Researcher: The target is an HPt domain-containing protein from Vibrio: MVGEENVNEMLCGYRKSLLEALNKLSNAFCGNQVEVIHHISHTMKSSSRFVGADVLAFEFQKLEAATDNLTNVTQDTEFSISSINDQSKLLLDEINQYMNK

The starting nanobody, numbered sequentially, is: QVQLQESGGGLVQPGGSLRLSCAASGFTIRDYVMSWVRQAPGEGREWVSAIYIVIDYTYYADSVKGRFTIARDNVKNTLYLLMDSLKSDDTAVYYCAREKPMIPGIPGLDIWGQGTQVTVSS

The predicted pose of the binder on its target:
Amino acid sequence: MVGEENVNEMLCGYRKSLLEALNKLSNAFCGNQVEVIHHISHTMKSSSRFVGADVLAFEFQKLEAATDNLTNVTQDTEFSISSINDQSKLLLDEINQYMNK
Amino acid sequence: QVQLQESGGGLVQPGGSLRLSCAASGFTIRDYVMSWVRQAPGEGREWVSAIYIVIDYTYYADSVKGRFTIARDNVKNTLYLLMDSLKSDDTAVYYCAREKPMIPGIPGLDIWGQGTQVTVSS
């Protein structure tokens, strides 16, 4: 009981963090803000690991590495963000179905 | 001043179609999860569909999958619900709503429209 309520709160907090990160990544990519992309990737890698979202954690780790010492966004940056978006849709659907029960 | 205004409800026969609209003012729908929620008489509210435009994510309740389509127009700042193959069970007041961006815990909806009535004659 207590553990289940804490899990729900953690999932809702992660869901909020993920939605914010996706919006910031979109804006940072359009603005060629590579340092912002790198920072978001680092933070979300850790958050994703914490909640057991291992596929997303791996995707954020890849984006973090790809943007390390990078000066301008590239096609690889775009592909990595697109992959993160795709995996995020899958996870959001699972979370929303869990919450809608 | 934040507002949502629904329109497009009405009376249809079973198997018919409707398009609901939700005009948003005072905020940009791109930045929020936007939802359609319905309430039949004497029943609780049912979360029907949601969209997060940033990544083109859409969600549908099992009761409406394959029949309803959520969409948006970013220029008009307007959310839509395209309803096909309507059944009597779809009769309800339909609300457009915005998800709260700041509260941890169970996702809540903080801004609601006044609702639009959809009636599917049996």
């Amino acid at each position: 009981m207590v553990g289940e309520e804490n899990v729900n709160e953690m999932l809702c907090g992660y869901r909020k963090s993920l939605l914010e990160a996706l919006n910031k990544l979109s804006n940072a990519f359009c603005g060629n803000q590579v340092e912002v992309i790198h920072h978001i990737s680092h933070t979300m890698k850790s958050s994703s690991r914490f909640v057991g979202a291992d596929v997303l954690a791996f995707e954020f780790q890849k984006l973090e590495a790809a943007t390390d010492n990078l000066t301008n966004v590239t096609q690889d940056t775009e592909f990595s963000i697109s992959s993160i978006n795709d995996q995020s849709k899958l996870l959001l659907d699972e979370i929303n179905q869990y919450m809608n029960k | 001043q934040v507002q949502l205004q629904e329109s497009g409800g009405g009376l249809v026969q079973p198997g018919g179609s409707l398009r609901l609209s939700c005009a948003a003012s005072g905020f940009t729908i791109r930045d929020y999860v936007m939802s359609w929620v319905r309430q039949a008489p004497g029943e609780g509210r049912e979360w029907v569909s949601a969209i997060y435009i940033v990544i083109d994510y859409t969600y549908y309740a099992d009761s409406v999958k394959g029949r309803f389509t959520i969409a948006r127009d970013n220029v008009k700042n307007t959310l839509y619900l395209l309803m096909d193959s309507l059944k009597s069970d779809d009769t309800a007041v339909y609300y457009c709503a915005r998800e709260k961006p700041m509260i941890p815990g169970i996702p809540g909806l903080d801004i609601w429209g006044q609702g639009t009535q959809v009636t599917v004659s049996s």

All structures and outcomes here come from computation, not measurement.

The first step makes Met102Phe and Ile106Leu in the binder's CDR3. Met102 rests against the target's Lys16, while Ile106 grazes its Cys12. What happens?

Modeller: Predicted affinity increases, and this variant becomes the reference, the design we build on and compare against. Phe102 lies against target Glu20, Leu106 has no steady partner, and binder Tyr59 adds packing with target Asn100. Neither substitution can be credited alone.

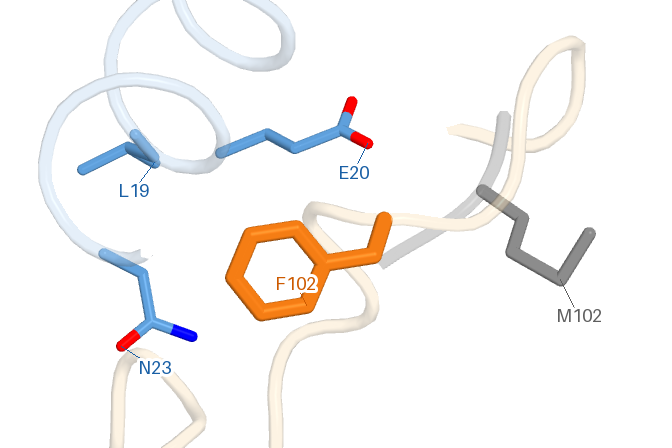
Met102Phe near target Leu19, Glu20 and Asn23, with the old side chain gray, the new one orange and target residues blue. These views use one predicted model apiece and draw its polar contacts as dashes; the text counts only contacts that most of the models share.

Researcher: Next come Ile55Asn and Tyr59Asn in CDR2. Ile55 contacts target Leu22, Asn85 and Lys89; Tyr59 meets target Asn96 and Gln97 and hydrogen-bonds to Asn100.

Modeller: Predicted affinity decreases sharply, and no reliable binding pose emerges. Small, polar asparagines probably cannot replace so much packing surface, though either could be responsible.

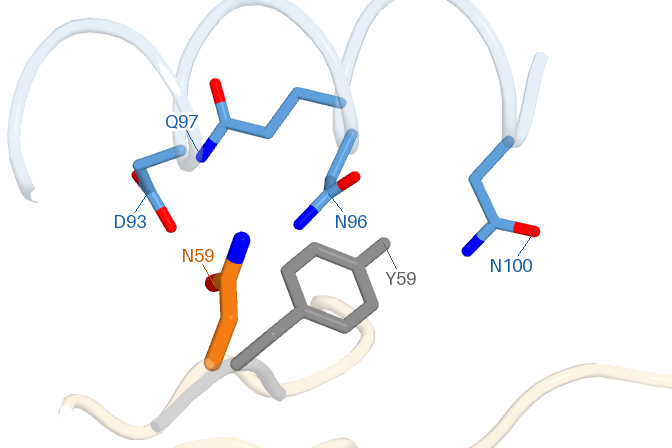
Tyr59Asn beside target Asn96, Gln97 and Asn100.

Researcher: And Ile55Asp alone? Besides that packing, Ile55 bonds through its backbone to target Lys89.

Modeller: There is a large decrease in predicted affinity, with no dependable pose. Despite the nearby lysine, a carboxylate likely suits the nonpolar surface around target Leu22 poorly.

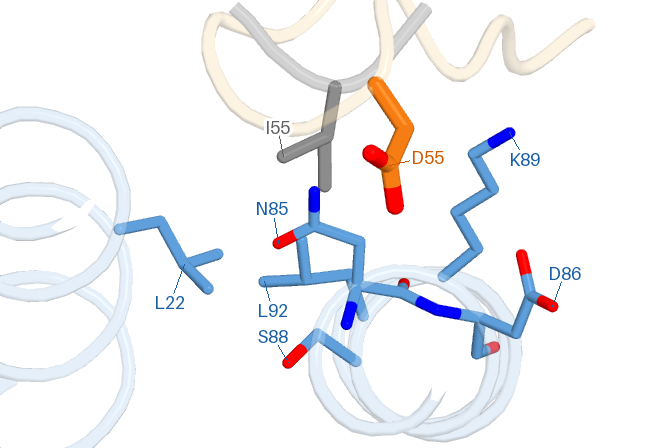
Ile55Asp among target Leu22, Asn85, Asp86 and Lys89.

Researcher: What about Glu99Asp, Pro101Gly and Phe102Pro in CDR3? Glu99 forms a salt bridge with target Arg15, Pro101 brushes target Lys16, and Phe102 meets target Glu20.

Modeller: Together they greatly decrease predicted affinity. The binder cannot be placed with confidence. Removing one proline and adding another may reshape the loop, but the three effects are entangled.

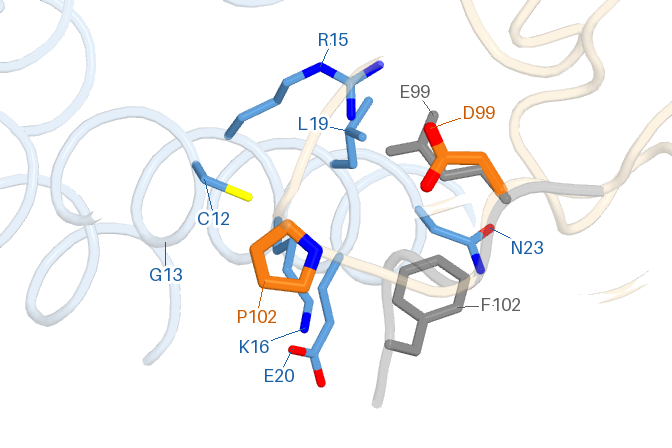
Phe102Pro and Glu99Asp with target Arg15, Lys16 and Glu20.

Researcher: Suppose only Pro101Gly is made, at that light contact with target Lys16.

Modeller: Predicted affinity increases greatly, giving a new reference. Gly101 holds no steady contact, but binder Asp31, Val54 and Pro104 gain contacts with target Asn23, Leu22 and Met99 respectively, while binder Val33, Trp47 and Tyr59 lose some packing. Glycine's flexibility may let the loop settle more favorably.

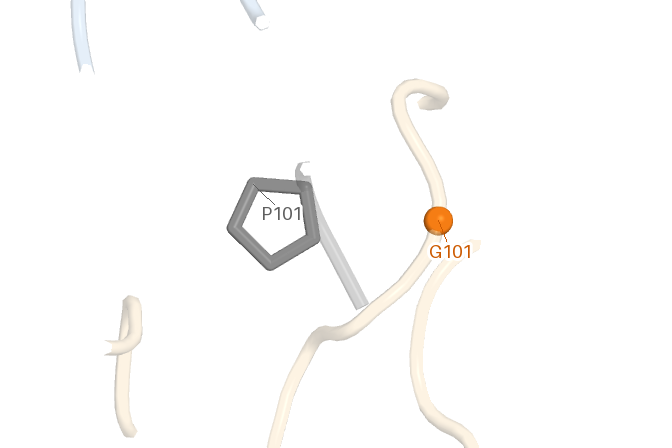
Pro101Gly, with no target residue close enough to draw.

Researcher: Phe102 now leans on target Lys16. How does Phe102Arg fare?

Modeller: It decreases predicted affinity steeply. Arg102 only skims target Cys12, the binder shifts, and its Arg30 and Asp31 lose their hydrogen bonds. A positive charge may be unwelcome near target Arg15 and Lys16.

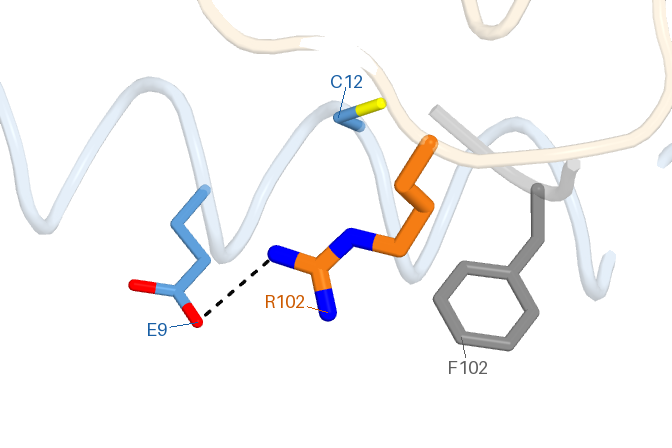
Phe102Arg with target Glu9 and Cys12.

Researcher: The next step pairs Asp31Asn in CDR1 with Phe102Ile. Asp31 hydrogen-bonds to target Asn23, and Phe102 still meets target Lys16.

Modeller: Predicted affinity decreases by a wide margin. Without a trustworthy pose, the contacts cannot explain why or separate the substitutions.

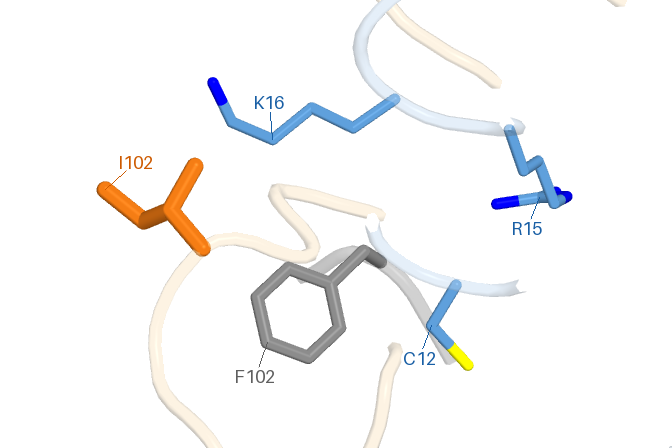
Phe102Ile near target Cys12, Arg15 and Lys16.

Researcher: In CDR2, Tyr52 lies against target Leu19 and hydrogen-bonds to its backbone. What does Tyr52Ile do?

Modeller: A large decrease in predicted affinity follows. Ile52 still touches that leucine but has no hydroxyl for the bond, and binder Arg30 and Asp31 lose side-chain bonds to target Asn23. Hydrophobic contact alone seems insufficient here.

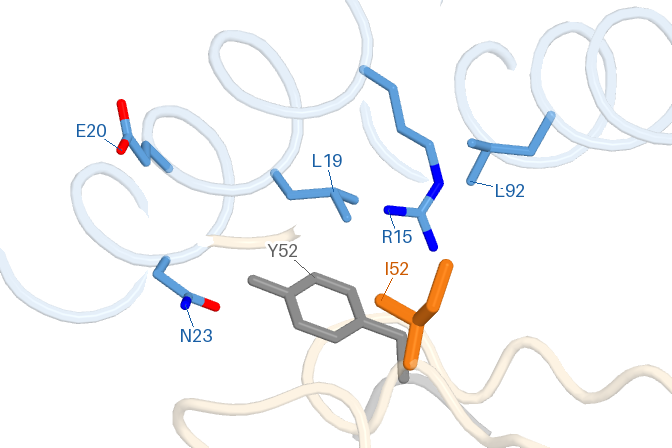
Tyr52Ile beside target Arg15, Leu19 and Asn23.

Researcher: Now take Asp56Asn, Glu99Asp and Phe102Asp. On the target, the old residues respectively graze Lys89, pair with Arg15 and rest on Lys16.

Modeller: Predicted affinity increases, and all three enter the reference. Asn56 remains peripheral, Asp99 keeps the salt bridge, and Asp102 contacts target Cys12 and Lys16. The binder's Gly101 backbone also bonds to target Arg15. Added negative charge in CDR3 plausibly suits this basic patch, though no substitution is isolated.

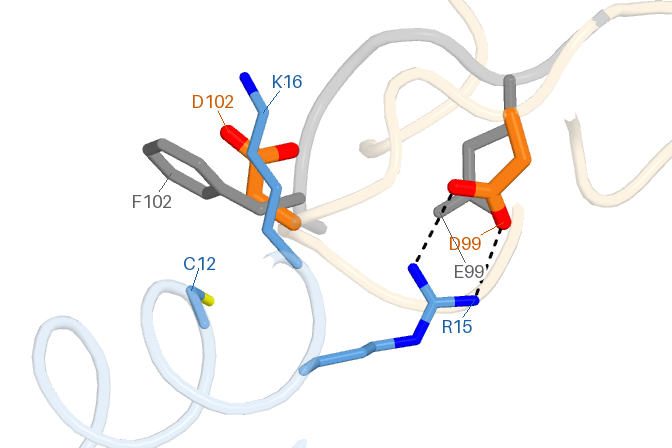
Phe102Asp and Glu99Asp with target Cys12, Arg15 and Lys16.

Researcher: What of Ile55Phe? The isoleucine sits among target Leu22, Asn85, Ser88 and Lys89.

Modeller: Predicted affinity decreases markedly. Phe55 reaches target Leu19 but loses Ser88 and the backbone bond to Lys89. The pose moves, and CDR1 loses hydrogen bonds. The ring is probably too bulky for a site that fits isoleucine.

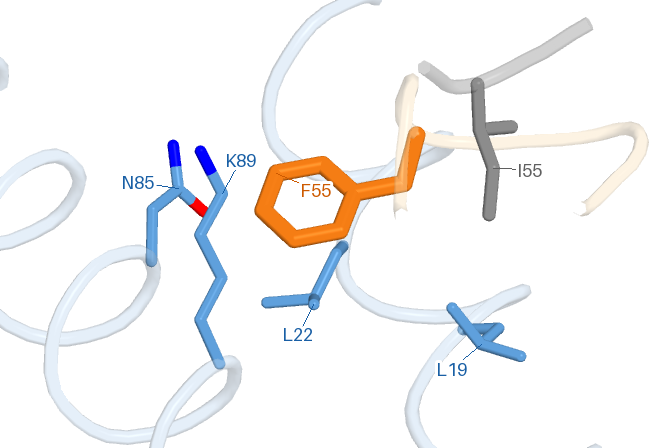
Ile55Phe among target Leu19, Leu22, Asn85 and Lys89.

Researcher: Ile103 in CDR3 touches target Cys12. What comes of Ile103Tyr?

Modeller: An increase in predicted affinity makes this the reference. Tyr103 keeps that contact, adds packing against target Met99 and hydrogen-bonds to its backbone. The likely benefit is a ring that covers sulfur-containing side chains while its hydroxyl finds a polar partner.

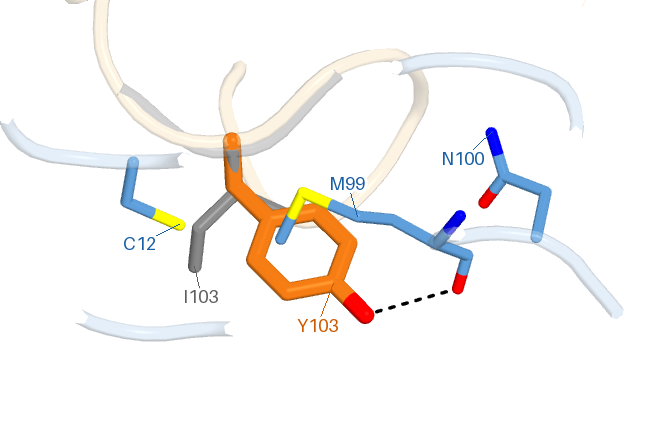
Ile103Tyr with target Cys12, Met99 and Asn100.

Researcher: Asp102 also rests on target Cys12. What if Asp102Phe restores the earlier ring?

Modeller: Predicted affinity decreases heavily, and the pose becomes uncertain. This single substitution shows that aspartate is preferred in this background, consistent with attraction to target Arg15 and Lys16.

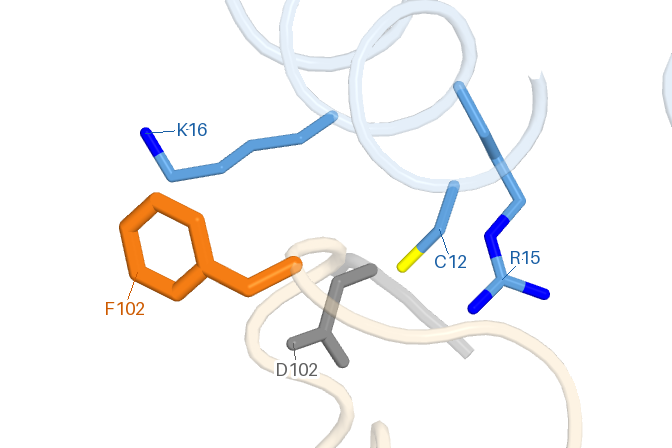
Asp102Phe near target Cys12, Arg15 and Lys16.

Researcher: Next is Tyr52Arg. The tyrosine now contacts target Leu22 as well as Leu19, and retains its hydrogen bond.

Modeller: The decrease in predicted affinity is large, with no convincing pose. Arginine probably fits badly against leucines, and target Arg15 may repel it.

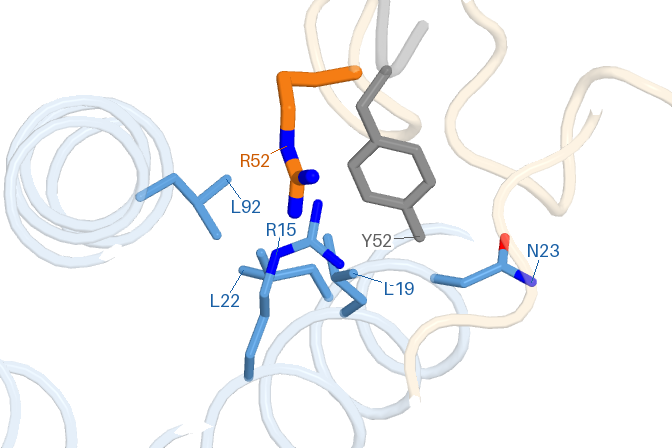
Tyr52Arg beside target Arg15, Leu19 and Leu22.

Researcher: How about Arg30Asn with Asn56Glu? Arg30 hydrogen-bonds to target Ser26, while Asn56 hardly reaches target Lys89.

Modeller: The pair strongly decreases predicted affinity and leaves the binder's placement unresolved. Asparagine may be too short to reach the serine, but the glutamate could also contribute.

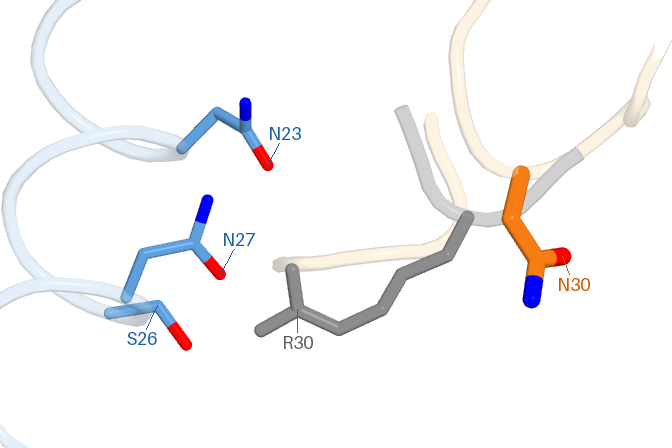
Arg30Asn with target Asn23, Ser26 and Asn27.

Researcher: Val33 in CDR1 sits against target Leu19. What follows from Val33Lys?

Modeller: Predicted affinity decreases substantially, and no pose is reliable. A long, charged side chain likely crowds this nonpolar contact and comes too near target Arg15.

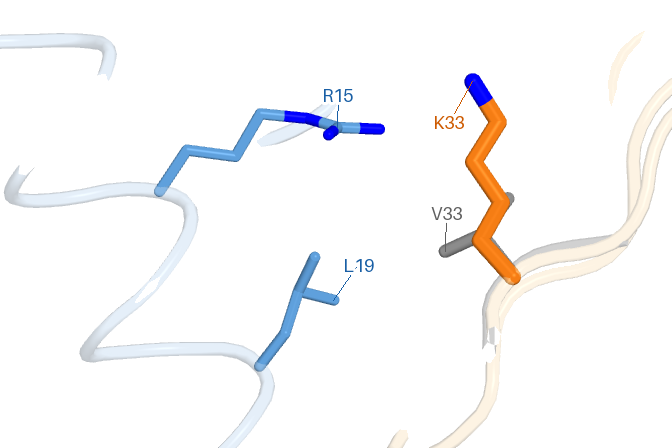
Val33Lys near target Arg15 and Leu19.

Researcher: And Pro104Leu? This CDR3 proline nestles among target Arg15, Ile95, Asn96 and Met99.

Modeller: That brings a steep decrease in predicted affinity. Leu104 keeps target Met99 but trades the others for Leu11 and Cys12. Binder Asp102 gains a salt bridge to target Lys16, yet CDR1 loses its hydrogen bonds. Proline's compact, rigid ring may help seat the whole interface.

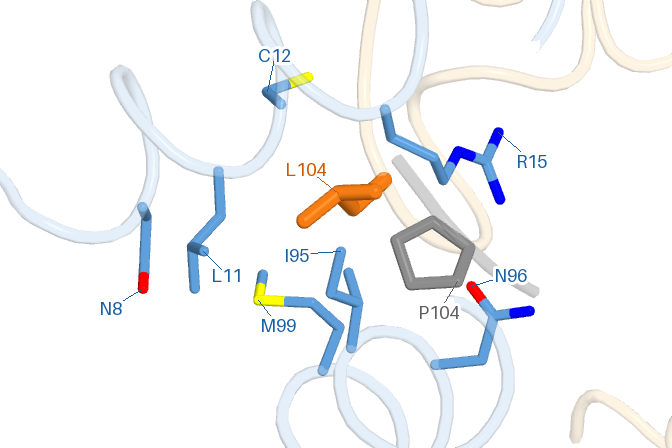
Pro104Leu among target Leu11, Cys12, Arg15, Ile95 and Met99.

Researcher: Gly101 now hydrogen-bonds through its backbone to target Arg15 and Lys16. What does Gly101Leu give?

Modeller: Predicted affinity decreases greatly. Leu101 lies against target Arg15, Lys16 and Leu19, but binder Val33, Val54 and Ile55 each lose a contact. Since glycine also outperforms proline, this position seems to need minimal bulk or backbone freedom.

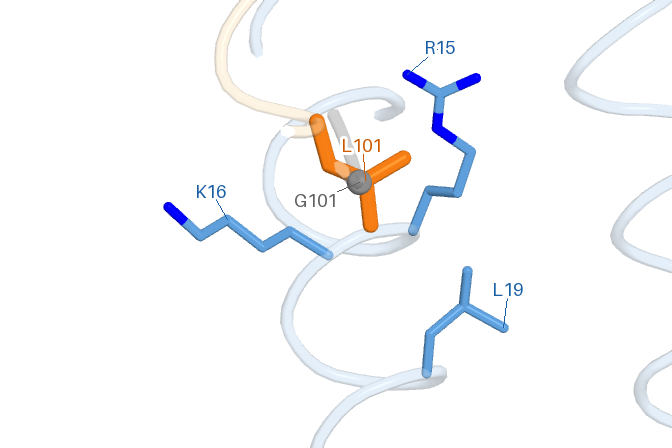
Gly101Leu beside target Arg15, Lys16 and Leu19.

Researcher: What about Arg30Glu, replacing the arginine that bonds to target Ser26?

Modeller: It sharply decreases predicted affinity. Glu30 finds no lasting partner, suggesting that arginine's reach and hydrogen-bond donors matter here.

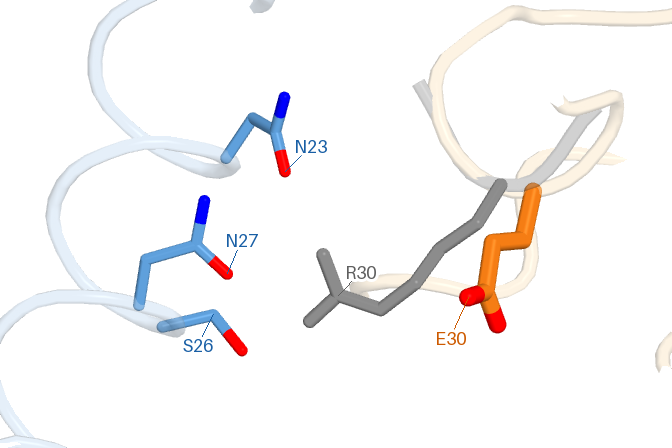
Arg30Glu with target Asn23, Ser26 and Asn27.

Researcher: Which design ranks highest overall?

Modeller: The reference carrying Asp56Asn, Glu99Asp, Pro101Gly, Met102Asp, Ile103Tyr and Ile106Leu, with predicted affinity far above the start: QVQLQESGGGLVQPGGSLRLSCAASGFTIRDYVMSWVRQAPGEGREWVSAIYIVINYTYYADSVKGRFTIARDNVKNTLYLLMDSLKSDDTAVYYCARDKGDYPGLPGLDIWGQGTQVTVSS

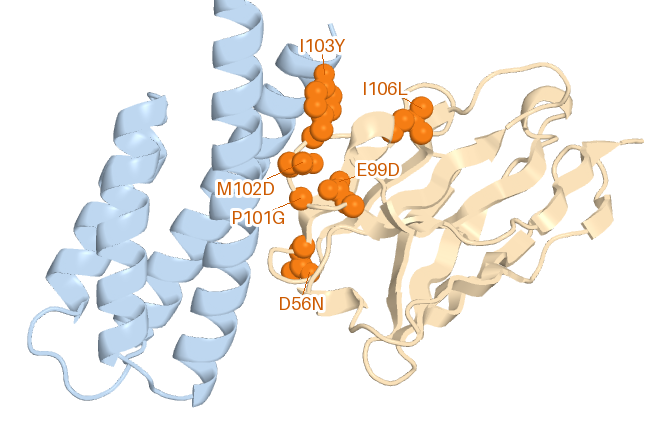
The final complex, with the target pale blue, the binder pale orange and side chains that differ from the start as orange spheres.

Researcher: What does this target want from a binder?

Modeller: In CDR3, the predictions favor acidic residues at 99 and 102 near target Arg15 and Lys16, glycine at 101, tyrosine at 103 spanning target Cys12 and Met99, and compact proline at 104. In CDR2, they favor Tyr52 for both packing and hydrogen bonding at target Leu19, and the medium-sized, nonpolar Ile55 by target Leu22. Binder Tyr57 and Trp47 also make contacts, but no step varies them.

In CDR1, they favor small, nonpolar Val33, with Arg30 and Asp31 bonding to target Ser26 and Asn23. They disfavor positive charge at binder positions 33, 52 and 102, negative charge at 30 and 55, and extra bulk at 55, 101 and 104, where new local contacts come with losses elsewhere.